Mutating a minibinder against a cyanobacterial universal stress protein

The target was a universal stress protein from Cyanophyceae, possibly just one domain of it. The site was an exposed β-strand edge with a helix on either side, and the binder was an 89-residue miniprotein.

Target sequence: MPFSKLMIAVEKPPLALKVAETGFALANALNAEVVLVHVNPSALLYAPDSGMSAAQLNAKMTLEAEKLLQQLVTLYADAVTSTSFVLEGRAEKEILAMMQTLKPDVLVMGTHSRKPWQKLLLGSVSEGIIRHSTCPVMVIRDTED

Starting binder: MKKISEKEKKKLLDRVKEIFSSRGKREIRLAEIEISKENGKLRMRAEVQKGPGTDIKKLLEIYEEIQSELKKAGGTQLTMRVSSKKKKR

Modelled complex:
């Protein structure tokens, strides 16, 4: 069956909501299954945001990511079979590694967070994923319009 | 059968633990698993530890088998939280 498996990669609200809404709407229209993924950076990279130990920060980041994915599934995945993953690592590396095994028919993703004056530019992580993707990529822009 | 009994819940949990044991061996471990019911729908949440250098292919094979078992029990939503095993060497 063509277009039976979609991968949706989300980062942070508010764009994550738009990405998931679009991706689940597409999956529903195609009667496709969804793999929803979020990649947290290594907690060691965020230790400078002091006031917490690295373990406490990692636990907080993991809990927040899990809550985000659960929210997105509750809001948008009602009629869609889905599996959600919270991974640790570099987003480009982890997403491409999953893609090579899952072989989704489409990847739905957003542009990465940028300063307001750079909203129309494609982030380096998004560019790397598009450049090395083995399937079509749908990119959801962060627009205010 | 829309409502899962404590016995049926235990059966599902035991089956998922067996899948991790047989497929994951020393590379992938199930650290925590929870089955819950929200709005009449079964939802499964698993915390999984993956060894350094372990191919994500093994994890993805495990997820497919677990999702199949969840569907047989009437659920459609699986969440996997994947972390690395500690690197002690």
């Amino acid at each position: 069956m063509p277009f039976s498996k979609l991968m949706i990669a989300v980062e942070k609200p508010p764009l994550a909501l738009k990405v998931a809404e679009t991706g689940f709407a597409l999956a529903n229209a195609l009667n496709a299954e969804v793999v929803l993924v979020h990649v947290n950076p290594s907690a060691l990279l965020y230790a400078p945001d002091s006031g917490m130990s690295a373990a406490q920060l990692n636990a907080k980041m993991t809990l927040e990511a899990e809550k985000l994915l659960q929210q997105l599934v509750t809001l948008y995945a009602d009629a869609v079979t889905s599996t959600s993953f919270v991974l640790e690592g570099r987003a480009e590396k982890e997403i491409l590694a999953m893609m090579q095994t899952l072989k989704p028919d489409v990847l739905v993703m957003g542009t990465h967070s940028r300063k307001p004056w750079q909203k129309l530019l494609l982030g380096s992580v998004s560019e790397g994923i598009i450049r090395h993707s083995t399937c079509p990529v749908m990119v959801i822009r962060d627009t205010e319009d | 059968m829309k409502k899962i009994s404590e016995k049926e819940k235990k059966k599902l949990l035991d089956r998922v633990k067996e899948i991790f044991s047989s497929r994951g061996k020393r590379e992938i471990r199930l650290a925590e698993i929870e089955i819950s019911k929200e709005n009449g729908k079964l939802r499964m949440r698993a915390e999984v530890q993956k060894g350094p250098g372990t191919d994500i292919k093994k994890l993805l094979e495990i997820y497919e088998e677990i999702q199949s078992e969840l569907k047989k029990a009437g659920g459609t939503q699986l969440t996997m939280r994947v972390s690395s095993k500690k690197k002690k060497r």

In the starting model, the binder's third strand paired with the target strand at S82, S84 and V86. Its second helix covered target F85, M98, T101 and L102, while its sheet faced the target helix carrying E66, Q70 and V73. The structures were all computed, so every effect on binding here is a prediction, not a measurement. Each round mutated the parent, meaning the best design up to that point. All mutations refer to the binder.

Round 1. Summary for K41L/R45Q/I56L: a large predicted setback. No reliable complex emerged, and the starting design remained the parent. On the binder's second strand, K41 and R45 had formed salt bridges with target D78 and E66, while loop residue I56 had rested against target L87, A97 and M98. Removing positive charges opposite acidic residues was a plausible cause, though the reshaped side chain at 56 could also have mattered.

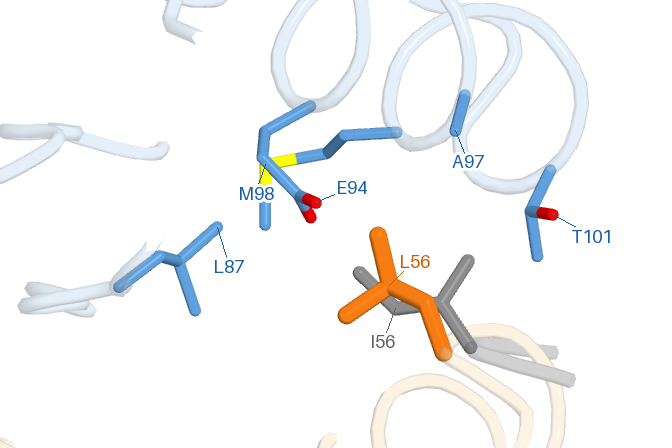
I56L beside target L87, A97 and M98, with the old side chain in gray, the new one in orange and target residues in blue. In every panel, a dashed line is a polar contact in that particular model; the description keeps to bonds found in a majority of the models.

Round 2. Bearing R43L/M80F/S84N, the binder was predicted to bind much more strongly, and it became the parent. On the pairing strand, F80 kept methionine's backbone hydrogen bonds to target S84 and V86 and its contact with F85, and also reached T83. An aromatic ring probably covered this patch better than a flexible chain. Binder N84 hydrogen-bonded to target E88, which serine had only grazed, while L43 gave up arginine's hydrogen bond to target T74. This round alone could not divide the credit.

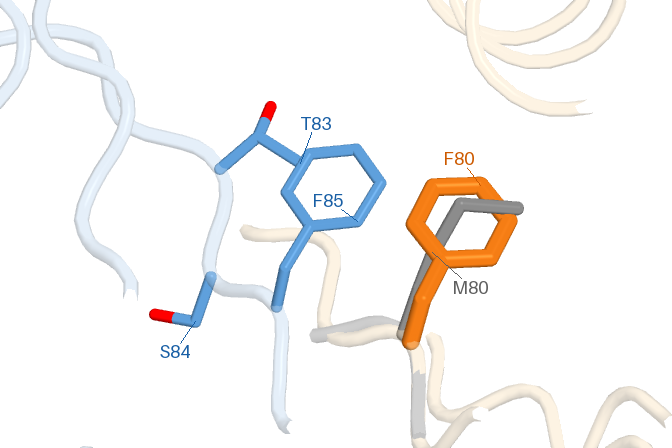
M80F with target T83, S84 and F85.

Round 3. Following L60M, the modelled complex was about equally stable, so the parent stayed. From the second helix, methionine touched the same target residues as leucine: F85, M98, T101 and L102. Nearby, binder Y63 lost contact with target L102, and binder Q67 lost its hydrogen bond to T83. This greasy patch apparently accepted another nonpolar side chain of similar size.

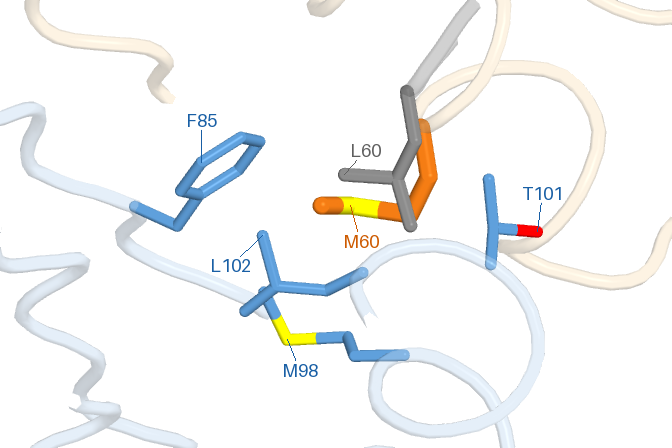
L60M among target F85, M98, T101 and L102.

Round 4. Summary for F80N/S83D: a major setback in predicted binding. The pair was dropped, having produced no trustworthy pose. Asparagine put a small polar group where the ring had covered target T83 and F85. Binder S83 had only skimmed target E88, and aspartate there risked repelling it. Either change could have been responsible.

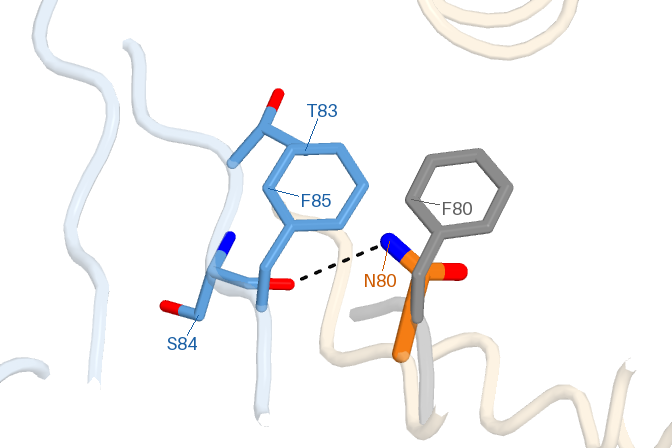
F80N with target T83, S84 and F85.

Round 5. With L60K/T79K, the binder was expected to bind far more weakly, and the parent was kept. The complex could not be modelled with confidence. Binder T79 had touched target E66 and S84, so a lysine there looked reasonable on charge alone. Lysine at 60, however, brought a charge to the largely nonpolar patch around target F85 and M98. That seemed the likelier problem, although the two were not separated.

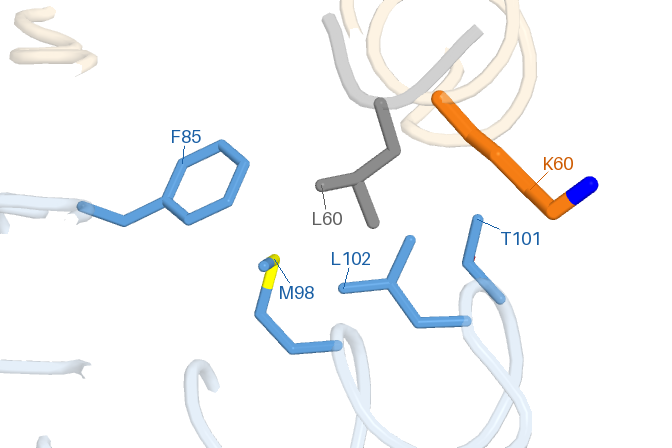
L60K among target F85, M98, T101 and L102.

Round 6. Following K41R/Y63N/T79A, the predicted complex was less stable, and none of the three was retained. R41 kept a hydrogen bond to the backbone of target D78 and added a salt bridge to its side chain. On the second helix, N63 hydrogen-bonded to target T83 and still touched F85, but fell short of V35 and L102, which tyrosine had reached. A79 lost target E66 and hardly met S84. The new polar bonds probably could not repay the surface left uncovered.

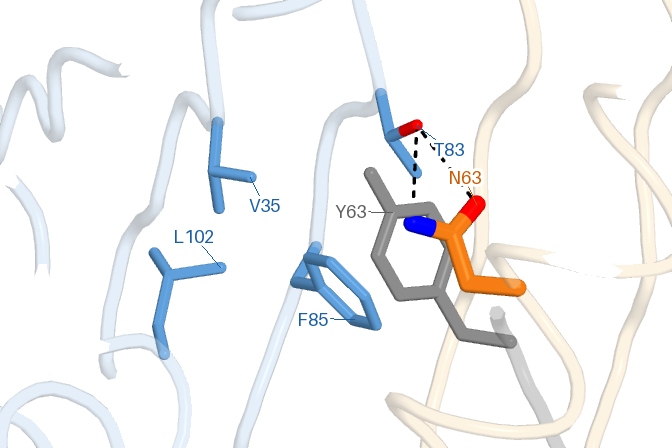
Y63N with target V35, T83, F85 and L102.

Round 7. Summary for L59Q/Q77H/L78W: a predicted setback, leaving the parent unchanged. Glutamine at 59 lost leucine's contact with target F85, while H77 preserved the contact with V73 and the hydrogen bond to S82. W78 added contact with target T81 and hydrogen bonds to S82 and T83. Elsewhere, binder I56 and L60 both came away from target M98, and L60 also left F85. The bulky tryptophan may have shifted the helix, or the polar residue at 59 may have loosened it.

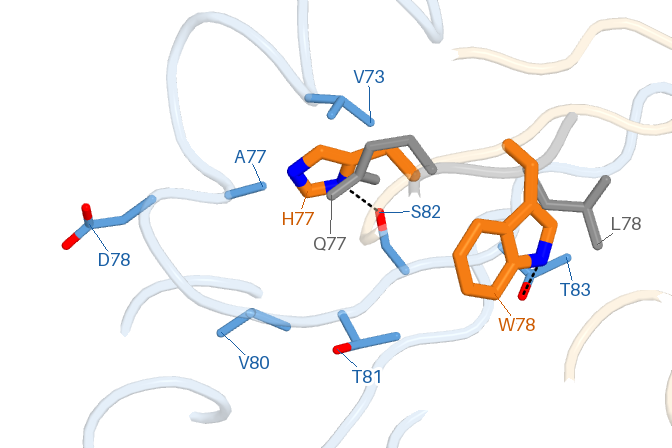
L78W and Q77H near target V73, T81, S82 and T83.

Round 8. Carrying L60I/R81Y/V82H, the binder had much weaker computed binding and was discarded. It found no convincing placement. Tyrosine removed the salt bridge from binder R81 to target E66, and histidine put a larger, polar ring where V82 had met target L87. Isoleucine kept position 60 nonpolar but changed its branching. With all three altered together, the cause stayed open.

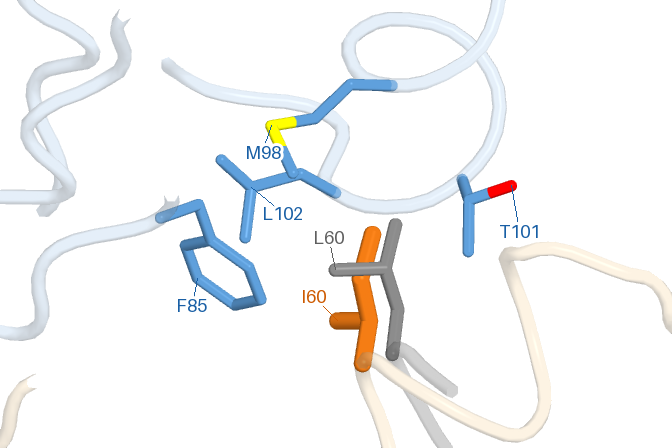
L60I among target F85, M98, T101 and L102.

Round 9. Following F80M, the complex was predicted to be far less stable, so phenylalanine stayed. This reversal isolated one mutation from round 2. Methionine maintained the backbone pairing and the contact with target F85 but no longer reached T83, and binder N84 lost its hydrogen bond to the E88 backbone. The ring thus mattered in its own right, probably by filling the space over T83 and F85.

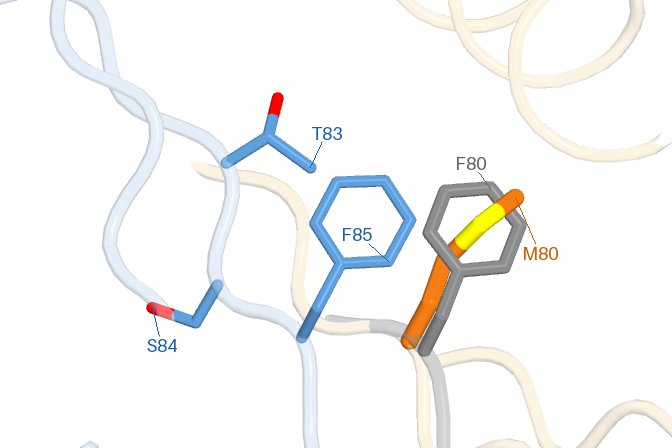
F80M with target T83, S84 and F85.

Round 10. Summary for L59Y/Q77V: a setback in modelled binding, and the pair was not kept. Y59 met target L87 instead of F85, and V77 traded target V73 and S82 for T83. Binder R45 lost its salt bridge to E66, and binder Q67 and L78 lost their hold on T83. New contacts appeared, including a hydrogen bond from binder Y63 to T83, but the overall picture suggested a binder that had slid into a poorer fit.

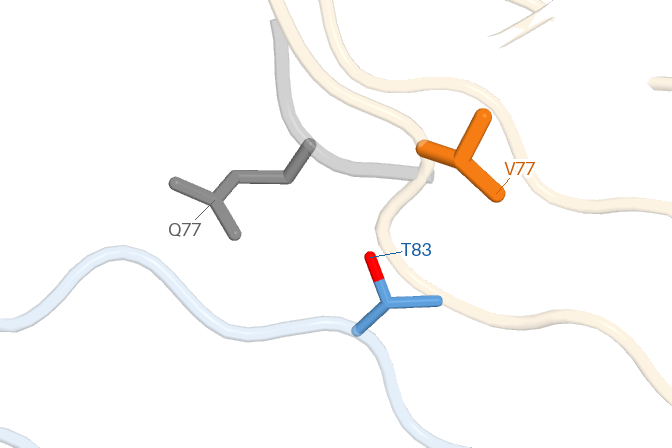
Q77V beside target T83, with the old binder laid onto the new pose.

Round 11. Bearing R45N/Y63M, the binder was predicted to hold the target much less tightly, and the parent stood. N45 hydrogen-bonded to target Q70 in place of arginine's salt bridge to E66. M63 still touched target V35, T83 and F85 but missed L102, and binder N84 again lost its bond to the E88 backbone. Both the missing charge and the missing ring were plausible causes.

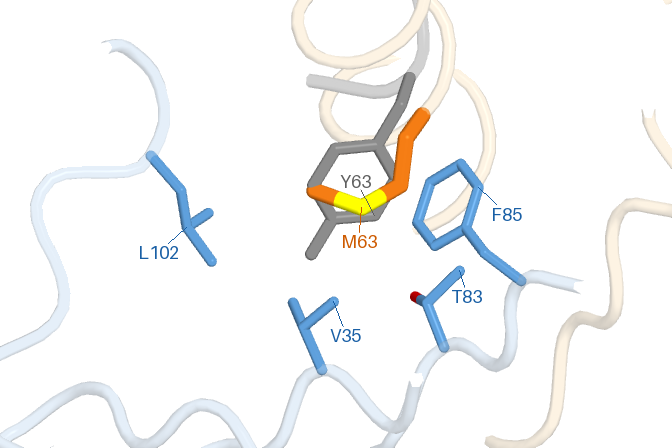
Y63M with target V35, T83, F85 and L102.

Round 12. Following Q77R, the modelled complex was more stable, and this design became the parent. At the start of the pairing strand, arginine kept the contact with target V73 and exchanged glutamine's hydrogen bond to S82 for one to the D78 backbone. Its long chain apparently let it lie along V73 while reaching the loop beyond. Binder Y63 also gained a hydrogen bond to target K5. Binder N84 lost its bond to the E88 backbone, which suggested that bond was dispensable.

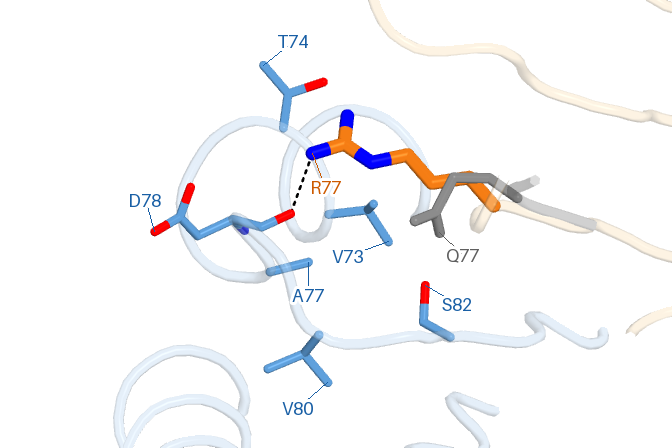
Q77R with target V73, D78 and S82.

Round 13. Summary for E64Q/K86R: a large setback in predicted binding, so both were dropped. On the second helix, Q64 gave up glutamate's salt bridge to target K5 and only brushed T101 and L102. Binder Y63 lost K5 and V35, and binder K57 lost T101. In the binder's tail, R86 gained a salt bridge to target E88, while I56 and L60 picked up A97 and L102. The pattern hinted that the link to K5 had helped seat the helix.

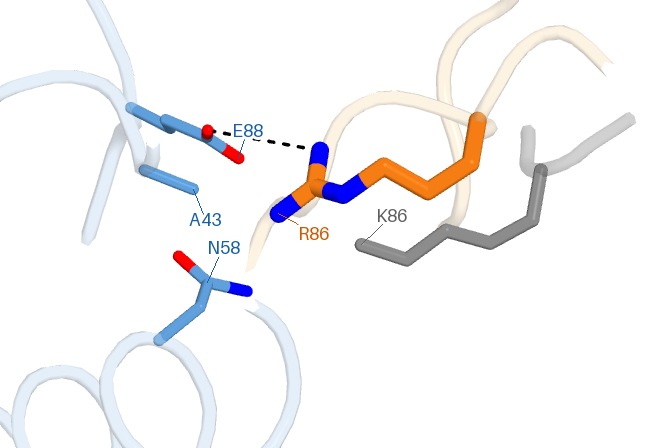
K86R near target A43, N58 and E88.

Round 14. With E38R/L78Y/R81Y, the binder's expected affinity fell sharply, and the parent was retained. There was no dependable pose to inspect. Binder E38 had made only marginal contact with target Q70, but L78 and R81 sat on the pairing strand, against T83 and against T62 and E66 respectively. As in round 8, R81Y removed a salt bridge, making it a suspect, though a ring at 78 might also have crowded the interface.

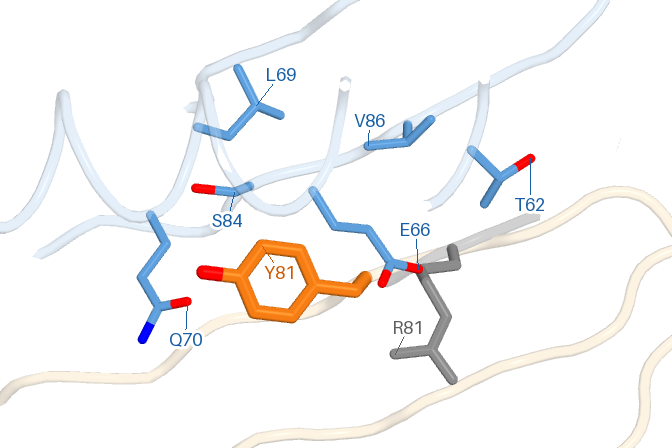
R81Y with target T62, E66 and V86.

Round 15. Following R45Y/K71F, the computed complex was far less stable, and neither mutation was carried forward. The binder no longer docked in a credible way. Aromatic rings had replaced the salt bridges from binder R45 to target E66 and from binder K71, on the second helix, to target E33. Neither ring could supply a positive charge to these acidic partners.

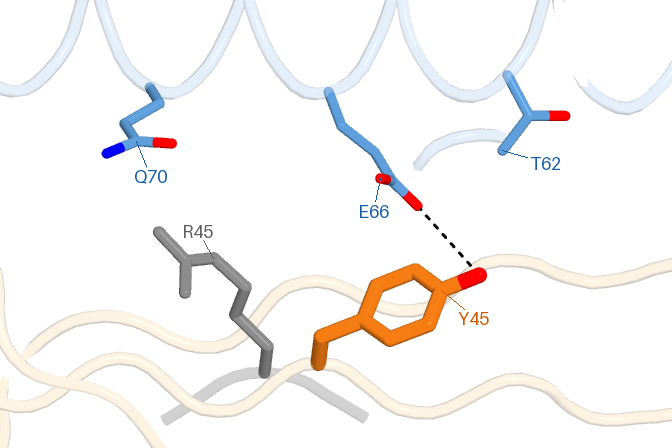
R45Y with target T62, E66 and Q70.

Round 16. Summary for R45Y alone: a large predicted setback, with the parent unchanged. Again no reliable complex formed, so this mutation was enough to account for round 15, and the effect of K71F remained unknown. Together with the glutamine and asparagine variants, it suggested that target E66 needed a positive partner at binder position 45.

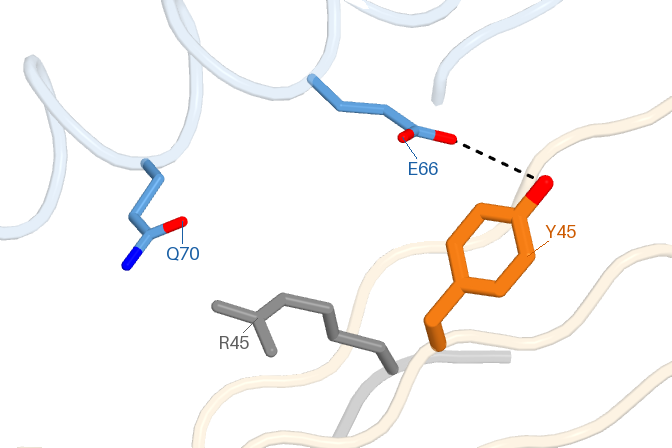
R45Y with target E66 and Q70.

Round 17. Bearing L60E/E64D/T79V, the binder was predicted to bind much less strongly and was set aside. Its placement was too uncertain to read contacts from. Glutamate at 60 introduced a charge beside target F85 and M98, as lysine had in round 5. Aspartate shortened the reach toward target K5, and valine removed threonine's hydroxyl near target S84. Burying an acid seemed the most likely culprit, but it was not tested alone.

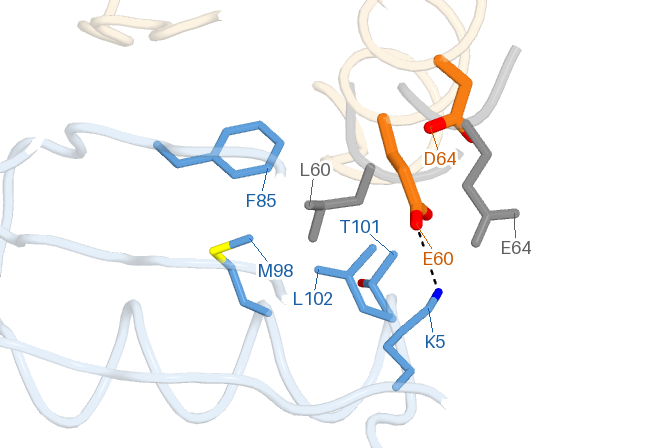
L60E and E64D with target K5, F85, M98, T101 and L102.

Round 18. Following K41H/T79L, the predicted complex was more stable, and both mutations were kept. H41, like the lysine before it, only grazed target D78. L79 kept the contact with target S84 and extended to E66, while binder L43 settled against target Q70. Leucine may have filled the gap between the binder's sheet and the target helix, although a contribution from histidine could not be excluded.

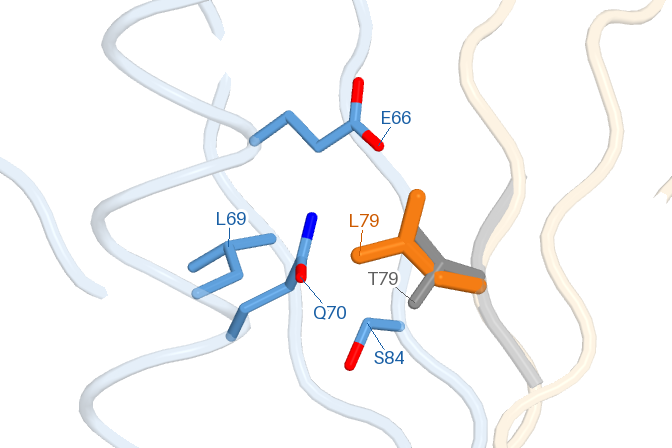
T79L with target E66, L69, Q70 and S84.

The round 18 design was the best overall. It carried K41H/R43L/Q77R/T79L/M80F/S84N, had a confidently modelled interface, and was predicted to bind far better than the start.

Final binder: MKKISEKEKKKLLDRVKEIFSSRGKREIRLAEIEISKENGHLLMRAEVQKGPGTDIKKLLEIYEEIQSELKKAGGTRLLFRVSNKKKKR

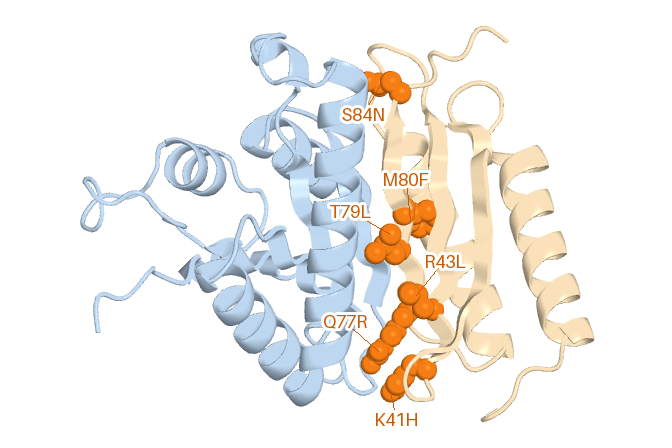
The final complex, with the target in pale blue, the binder in pale orange and side chains that differ from the start as orange spheres.

For this target, the predictions favored a binder strand, residues 76 to 82, paired with the backbone of target S82, S84 and V86. The clearest side-chain preferences, each tested alone, were phenylalanine at binder 80 over target T83 and F85, arginine at 45 opposite E66, and arginine at 77 along V73 and reaching the D78 backbone. Binder 60 accepted leucine or methionine against F85, M98 and T101.

With less certainty, because the evidence came from combined mutations, the models favored tyrosine at binder 63 spanning target V35, F85 and L102, glutamate at 64 for K5, and arginine at 81 for E66. They also leaned toward leucine at 59 against F85, at 78 against T83, and at 79 beside S84 and E66.

The predictions argued against placing a charge at binder 60, giving up the rings at 63 and 80, or removing the positive partners of target E66. New salt bridges at the rim, to target D78 or E88, did not rescue designs that had lost more central contacts.